# Side-chain replacements in a minibinder for a bacterial HIT domain-containing protein

The target is a bacterial HIT domain-containing protein: MNQSCLTCELIARRDAAQAPAWDNIHRTAHWDLVHSYNTSLPGWLVLVARRHIEAIDELTDEEAAELGVLLRRASAALREVVGCAKTYVCQFAEQAEHPHVHFHVIPRMTDQPAERRGPAVFGYLGVPEDERLSDELMNAIATQVRRTF

The starting design is a 68-residue minibinder: RKFRIKAVYVSDNATEEFFDYLRELYRVSSRRNKGIFTRGELEFFMRKAEREAEKQGVTVSFEYEEVR

In silico complex, binder last:
């Protein structure tokens, strides 16, 4: 039982068909694709392993095979939906509430300030509630991304 | 920081198709349809509107202001 893992709680909400659209973009046998809930950057996606694992070397070959395809498709969806120049892809899983493996797929916009590029892009994550995107916008982006799958 | 759009300027050749797109985009981009935006929401709105305008061969531009 993964009682301290908020990621597992969110997966359970999706299993119960109770997740909002932004938290339920696309689901495969092994992965959930969602919009990040605490960002100010439209299109910050997260690809979440459905099984509770805490390091990527714990992935099965089947999980790993799906991962590459999903990262490519999520990146392509972002080019179409938000018009980014490219995406960043990274995995840390170092937050106490989210030790569970998840990959960030982050749009890098053509006009993004230089001081917000590379690792500094994380300045757009974990923002105060009044800087977070509205649920309505996140749902709209999620719906558009879903259509590309 | 929050913003509101003061004006939207659209070229004379725009059709109802473009205005329908813009209205729906505005609805989903603003907070609860009240016309108030965070910086990220405003940038998303303006960028998507400009991309659609380009596709349809029309021009669009915006005036906006910070809400205290």
């Amino acid at each position: 039982m993964n009682q301290s893992c908020l990621t597992c709680e969110l997966i359970a909400r999706r299993d119960a068909a109770q997740a909002p659209a932004w938290d339920n973009i696309h689901r495969t046998a092994h992965w959930d694709l969602v919009h990040s809930y605490n960002t100010s950057l439209p299109g910050w996606l997260v690809l979440v392993a459905r099984r509770h694992i805490e390091a990527i070397d714990e992935l099965t070959d089947e999980e790993a095979a799906e991962l590459g395809v999903l990262l490519r498709r999520a990146s392509a969806a972002l080019r179409e939906v938000v018009g980014c120049a490219k995406t960043y892809v990274c995995q840390f899983a170092e937050q106490a509430e989210h030790p569970h493996v998840h990959f960030h797929v982050i749009p890098r916009m053509t006009d993004q300030p230089a001081e917000r590029r590379g690792p500094a892009v994380f300045g757009y994550l974990g923002v105060p509630e009044d800087e977070r995107l509205s649920d309505e916008l996140m749902n709209a982006i999620a719906t558009q991304v879903r259509r590309t799958f | 920081r929050k913003f509101r759009i003061k004006a939207v300027y659209v070229s004379d050749n725009a059709t109802e198709e473009f205005f329908d797109y813009l209205r729906e985009l505005y609805r989903v981009s603003s907070r609860r349809n009240k016309g108030i935006f965070t910086r990220g929401e405003l940038e998303f709105f303006m960028r998507k509107a400009e991309r659609e305008a380009e596709k349809q061969g029309v021009t669009v531009s915006f005036e906006y202001e910070e809400v205290r």

All structures and binding effects described here are computed predictions rather than experimental measurements.

1. R31G replaces a loop arginine of the binder that hydrogen-bonds to the backbone of target Arg132. Predicted affinity increases over the starting design, and this variant becomes the current lead. Gly31 only grazes target Ser134 and Glu136, and binder Lys2 loses its hydrogen bond to the backbone of target Asp130. The contacts do not explain the gain, though glycine may let the loop settle more comfortably in this particular sequence.

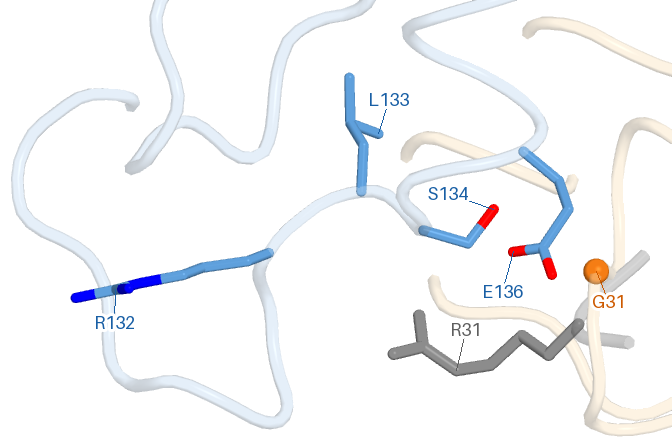
R31G is shown with target Arg132, Leu133, Ser134 and Glu136, with the old side chain in gray, the new one in orange and target residues in blue. Dashes in these pictures mark polar contacts in a single prediction; the discussion ignores those that don't recur across predictions.

2. G31A adds a methyl group to that loop glycine, which lightly brushes target Ser134 and Glu136. The variant is disfavored by the calculation, so glycine stays. Ala31 and binder Val28 now rest against target Glu136, while binder Lys2 and Arg32 gain hydrogen bonds to the backbones of target Asp130 and Glu129, respectively. The extra contacts bring no net benefit, perhaps because they come at a cost in loop geometry.

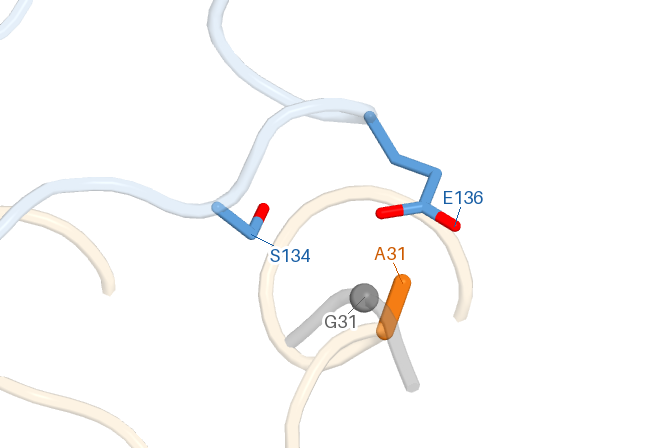
G31A is shown beside target Ser134 and Glu136.

3. E41D shortens a glutamate in the binder's second helix that hydrogen-bonds to the backbone of target Ser134 and lies against target Leu137. Predicted affinity decreases sharply, and the current lead stands. The calculation finds no reliable placement for the variant on the target. Aspartate keeps the charge but is one methylene shorter, which suggests that the carboxylate needs glutamate's full reach to meet the target backbone.

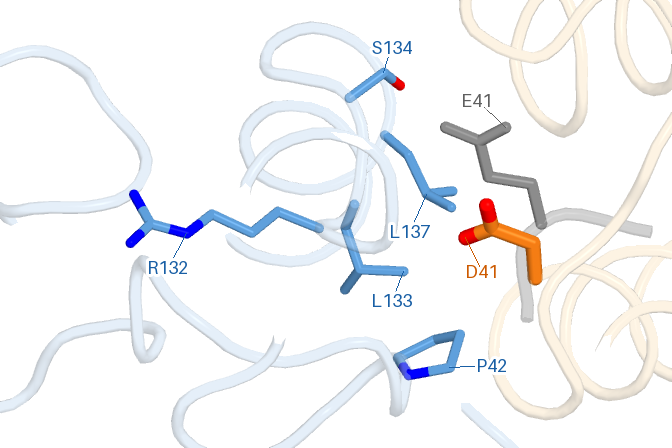
E41D appears with target Pro42, Arg132, Leu133, Ser134 and Leu137.

4. K2D reverses the charge of a binder loop residue that leans on target Asp130. This variant is strongly disfavored by the calculation and is set aside. Its bound arrangement is too uncertain for new contacts to be described. A plausible cause is repulsion, since the replacement brings a carboxylate toward an acidic stretch of the target that includes Glu129, Asp130 and Glu131.

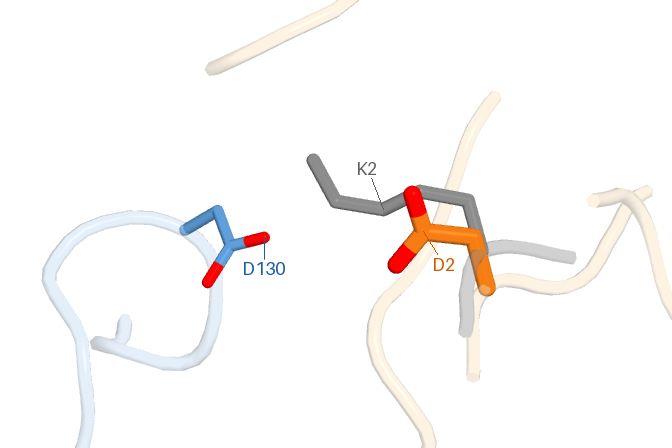
K2D is shown next to target Asp130.

5. K48Q changes a lysine in the binder's second helix that hydrogen-bonds to target Gln144 and to the backbone of target Val81. Predicted affinity increases greatly, making R31G/K48Q the current lead. Gln48 hydrogen-bonds to the backbone of target Val82 and also nestles against that residue. The neutral amide probably suits these valines better than a charged amine, since it can still donate a hydrogen bond but costs less to shield from water.

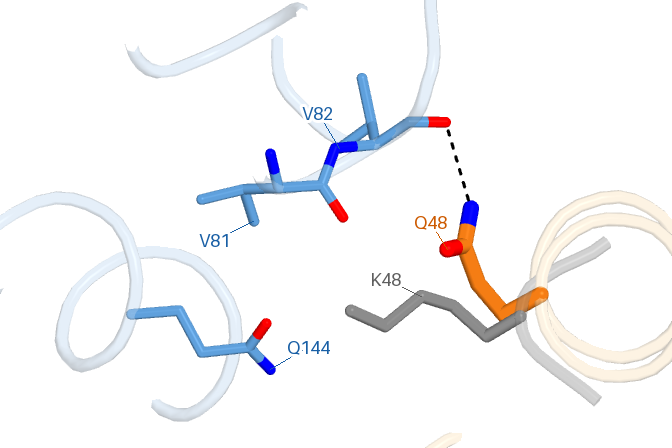
K48Q is drawn with target Val81, Val82 and Gln144.

6. R27K exchanges one positive residue for another in the binder's first helix, where Arg27 forms a salt bridge with target Glu136. Predicted affinity is essentially unchanged, and the current lead keeps its arginine. Lys27 makes no lasting contact with the target. The salt bridge therefore seems to contribute little, as is common for surface charge pairs that compete with water.

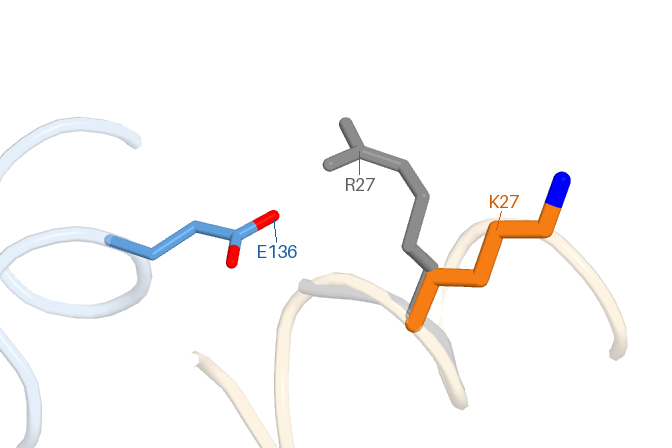
R27K is shown alongside target Glu136.

7. G31R restores the starting arginine in the binder loop, where glycine skims target Ser134 and Glu136. The variant is neither favored nor disfavored by the calculation, and Gly31 is retained. Arg31 regains its hydrogen bond to the backbone of target Arg132 and touches target Ser134. Binder Val28 picks up contact with target Ala140, and binder Arg32 settles against target Glu136 in a salt bridge. Glycine's earlier edge over arginine is absent with Gln48 in place, so it may depend on the surrounding sequence.

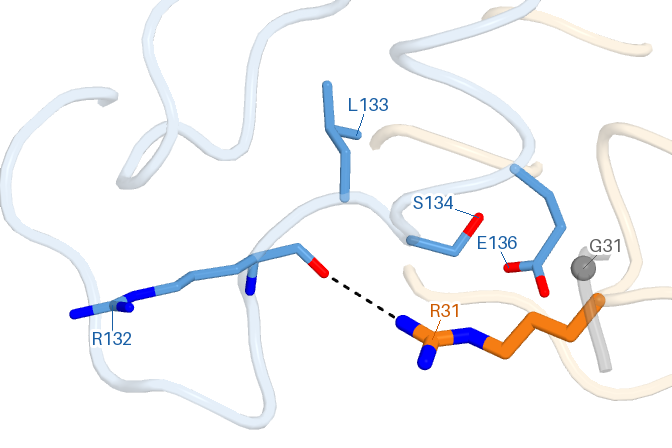
G31R appears beside target Arg132, Leu133, Ser134 and Glu136.

8. F44R puts arginine in place of a phenylalanine in the binder's second helix, whose ring sits against target Pro42, Leu137 and Ile141. A large decrease in predicted affinity follows, so Phe44 stays. No dependable model of the complex emerges. The ring's partners are all nonpolar, and they probably offer a charged guanidinium group nothing to compensate for the water it would have to shed.

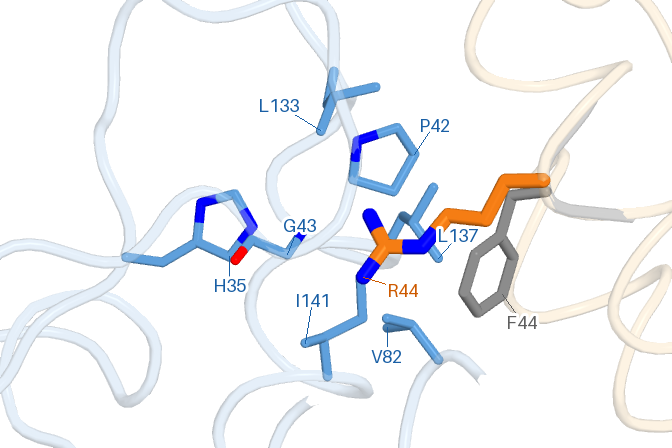
F44R is laid onto the earlier design's pose, with target His35, Pro42, Gly43, Val82, Leu133, Leu137 and Ile141.

9. D12E lengthens an acidic loop residue of the binder that has no consistent contact with the target. Predicted affinity stays about level, and the replacement is not carried forward. Glu12 also finds no regular partner, although binder Glu41 gains a hydrogen bond to target Ser134. A conservative change outside the contact surface probably leaves too much the same to matter.

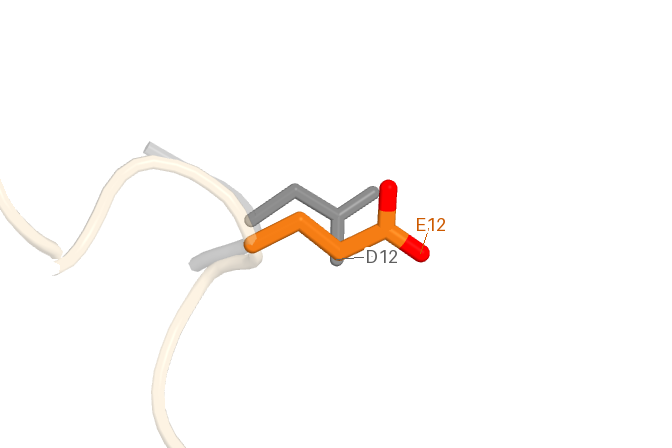
D12E is shown with no target residue close enough to be drawn.

10. R32G removes a binder loop side chain that makes only glancing contact with target Glu136. The variant is favored by the calculation, and R31G/R32G/K48Q becomes the current lead. Gly32 is just as marginal a contact, but other positions adjust. Binder Val28 trades its packing against target Leu137 for a backbone-to-backbone hydrogen bond with it and comes to rest on target Ala140. Binder Glu41 adds a hydrogen bond to target Ser134. A more flexible loop may help the neighboring helices seat themselves.

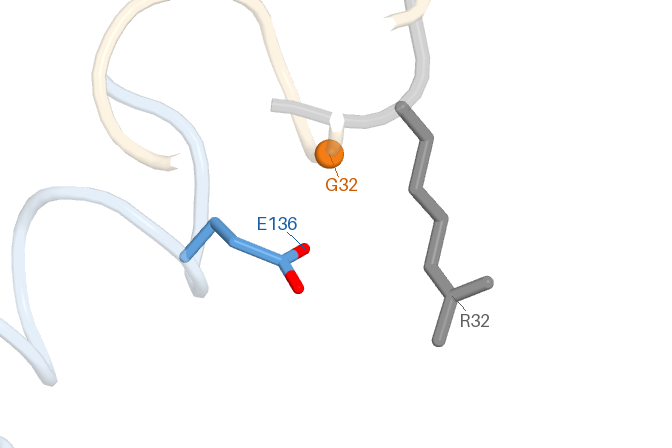
R32G is drawn near target Glu136.

11. V28K introduces a long, charged side chain into the binder's first helix, where Val28 touches target Ala140 and shares a backbone hydrogen bond with target Leu137. Predicted affinity decreases, and valine is kept. Lys28 preserves both interactions, so the contacts alone do not account for the loss. A compact nonpolar group may simply be a better neighbor for the alanine's methyl group.

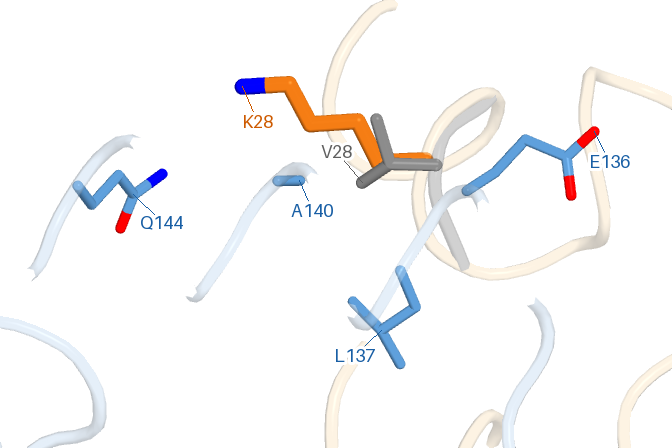
V28K is shown with target Glu136, Leu137, Ala140 and Gln144.

12. V28R places arginine at the same binder position, replacing the valine that meets target Ala140 and bonds through its backbone to target Leu137. The calculation disfavors the variant, leaving the current lead in place. Arg28 still contacts Ala140 but loses the backbone hydrogen bond, while the backbone of binder Gly32 gains one to target Glu136. Together with the lysine result, this suggests that long, positive side chains fit here less well than valine.

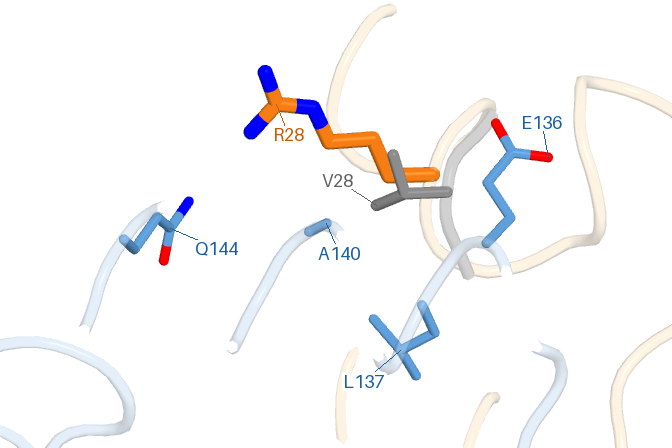
V28R appears among target Glu136, Leu137, Ala140 and Gln144.

13. E41V swaps the glutamate of the binder's second helix for a short, branched residue. In the current lead, Glu41 lies against target Leu133 and Leu137 and hydrogen-bonds to the backbone and side chain of target Ser134. Predicted affinity decreases steeply, and the variant is dropped. Val41 keeps only the Leu137 contact, and the binder shifts on the target. Binder Lys2 and Thr38 lose touch with target Asp130 and Glu131, respectively, and binder Gln48 loses its hydrogen bond to target Val82. The glutamate's polar contacts likely help align the wider interface.

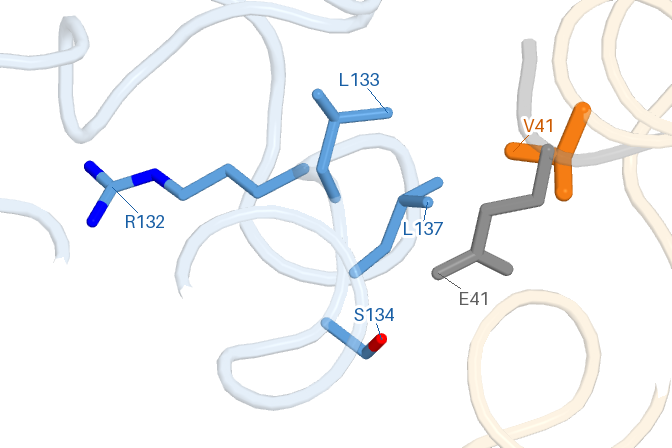
E41V is drawn with target Arg132, Leu133, Ser134 and Leu137.

14. Q48V removes the amide in the binder's second helix that rests on target Val82 and hydrogen-bonds to its backbone. The result is heavily disfavored by the calculation, so Gln48 remains. Val48 has no persistent contact with the target. Although the neighboring target side chains are nonpolar, valine is probably too short to reach them, and its side chain cannot donate a hydrogen bond.

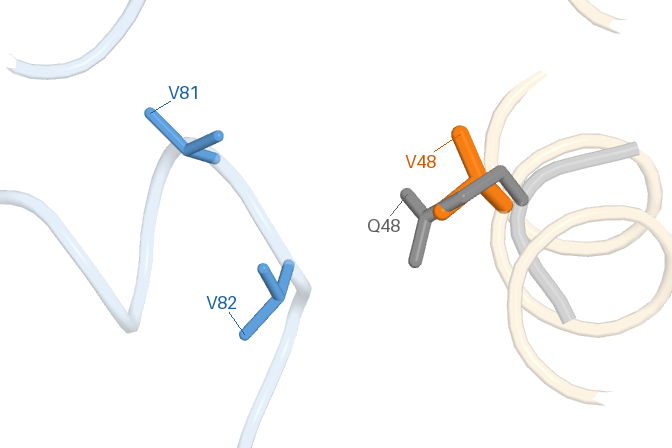
Q48V is shown beside target Val81 and Val82.

15. E41K reverses the charge of the binder glutamate that hydrogen-bonds to target Ser134 and contacts target Leu133 and Leu137. Predicted affinity decreases by a wide margin, and Glu41 is retained. The variant cannot be positioned on the target with any certainty. Lysine has length, but its charged amine cannot accept hydrogen bonds. With the aspartate and valine results, this points to a need for both reach and an acceptor group.

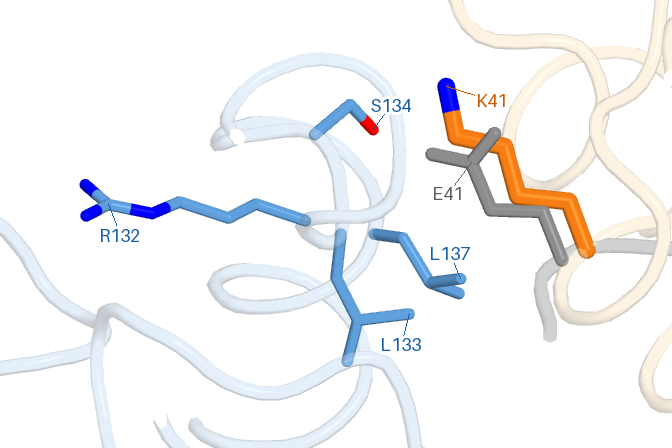
E41K appears with target Arg132, Leu133, Ser134 and Leu137.

16. K2N substitutes a neutral amide for the binder loop lysine that touches target Asp130. There is little change in predicted affinity, and the current lead keeps Lys2. Asn2 forms no stable contact with the target, so the lysine's contact and positive charge both appear dispensable. Because asparagine and aspartate are similar in size, the comparison supports the idea that negative charge causes the penalty for K2D.

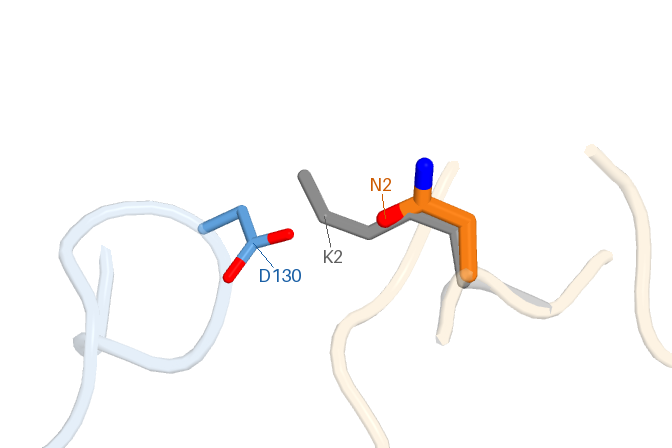
K2N is drawn next to target Asp130.

17. R51T shortens an arginine in the binder's second helix that hydrogen-bonds to the backbones of target Arg79, Glu80 and Val81 and lies against target Gly83. The calculation strongly disfavors this variant, and arginine stays. Thr51 makes no sustained target contact, and binder Gln48 leaves target Val82 to hydrogen-bond with the backbone of target Val81. Arginine likely caps the exposed carbonyls at the end of this target helix, which threonine is too short to do.

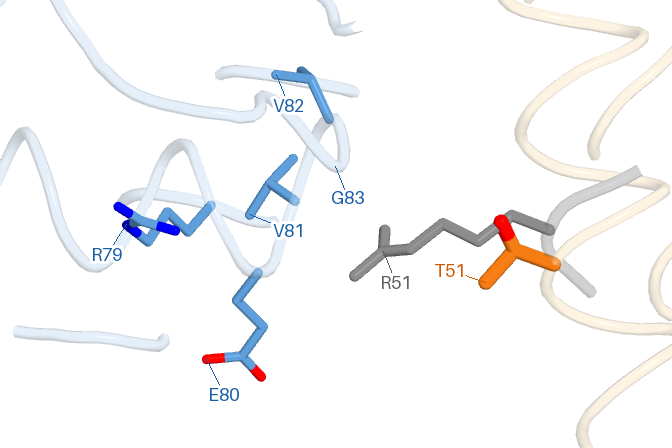
R51T is shown with target Arg79, Glu80, Val81, Val82 and Gly83.

18. F44E puts a carboxylate in the binder's second helix, where the phenylalanine ring now fits among target Pro42, Val82, Leu137 and Ile141. Predicted affinity decreases drastically, and the current lead is unchanged. The calculation yields no trustworthy bound structure. Since either charge carries a large penalty here, the likeliest explanation is the loss of hydrophobic packing combined with the cost of burying a charged group.

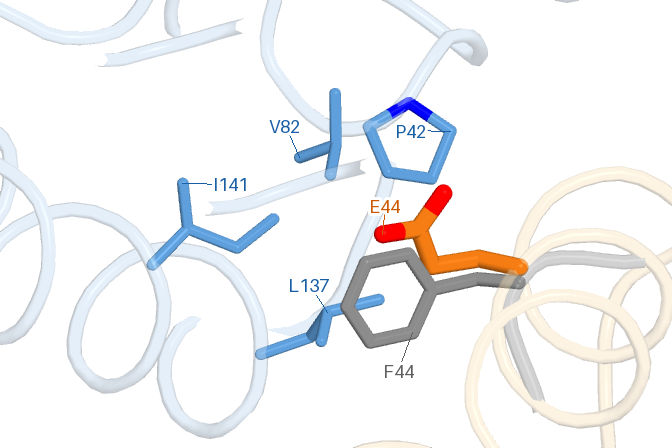
F44E is laid onto the earlier design's pose, with target Pro42, Val82, Leu137 and Ile141.

The best design overall is R31G/R32G/K48Q, which has a confidently modelled interface and much higher predicted affinity than the start. Its sequence is: RKFRIKAVYVSDNATEEFFDYLRELYRVSSGGNKGIFTRGELEFFMRQAEREAEKQGVTVSFEYEEVR

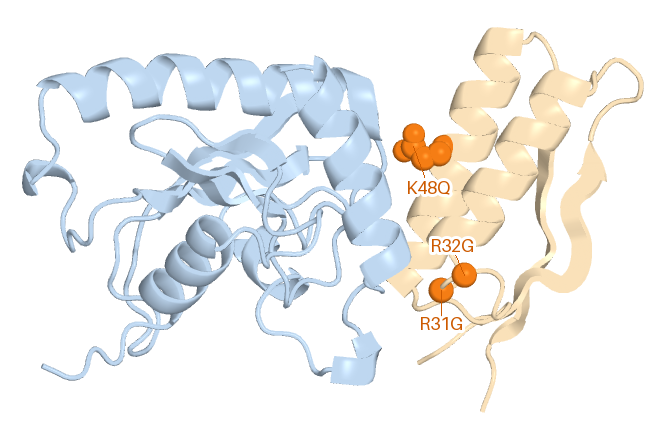
The whole final complex is shown with the target in pale blue, the binder in pale orange and the side chains that differ from the start as orange spheres.

Against this target, the predictions favor an interface carried by one face of the binder's second helix. Binder position 44 calls for a large nonpolar side chain, here phenylalanine, against target Pro42, Val82, Leu137 and Ile141. Around it, the calculation favors polar side chains long enough to hydrogen-bond to the target's backbone: binder Glu41 at target Ser134, neutral binder Gln48 at target Val82, and binder Arg51 at target Arg79 through Val81. Binder Arg47 also contacts target Met109 and forms a salt bridge with target Asp111, though no variant tests its contribution.

Outside that helix, the predictions prefer valine to lysine or arginine at binder position 28, and glycine to arginine at position 32. Glycine also suits binder position 31, although arginine does about as well once Gln48 is present. The changes to avoid most, according to the calculation, are a charge at binder position 44, a shorter or positive side chain at 41, short side chains at 48 or 51, and an aspartate at position 2 facing the target's acidic stretch.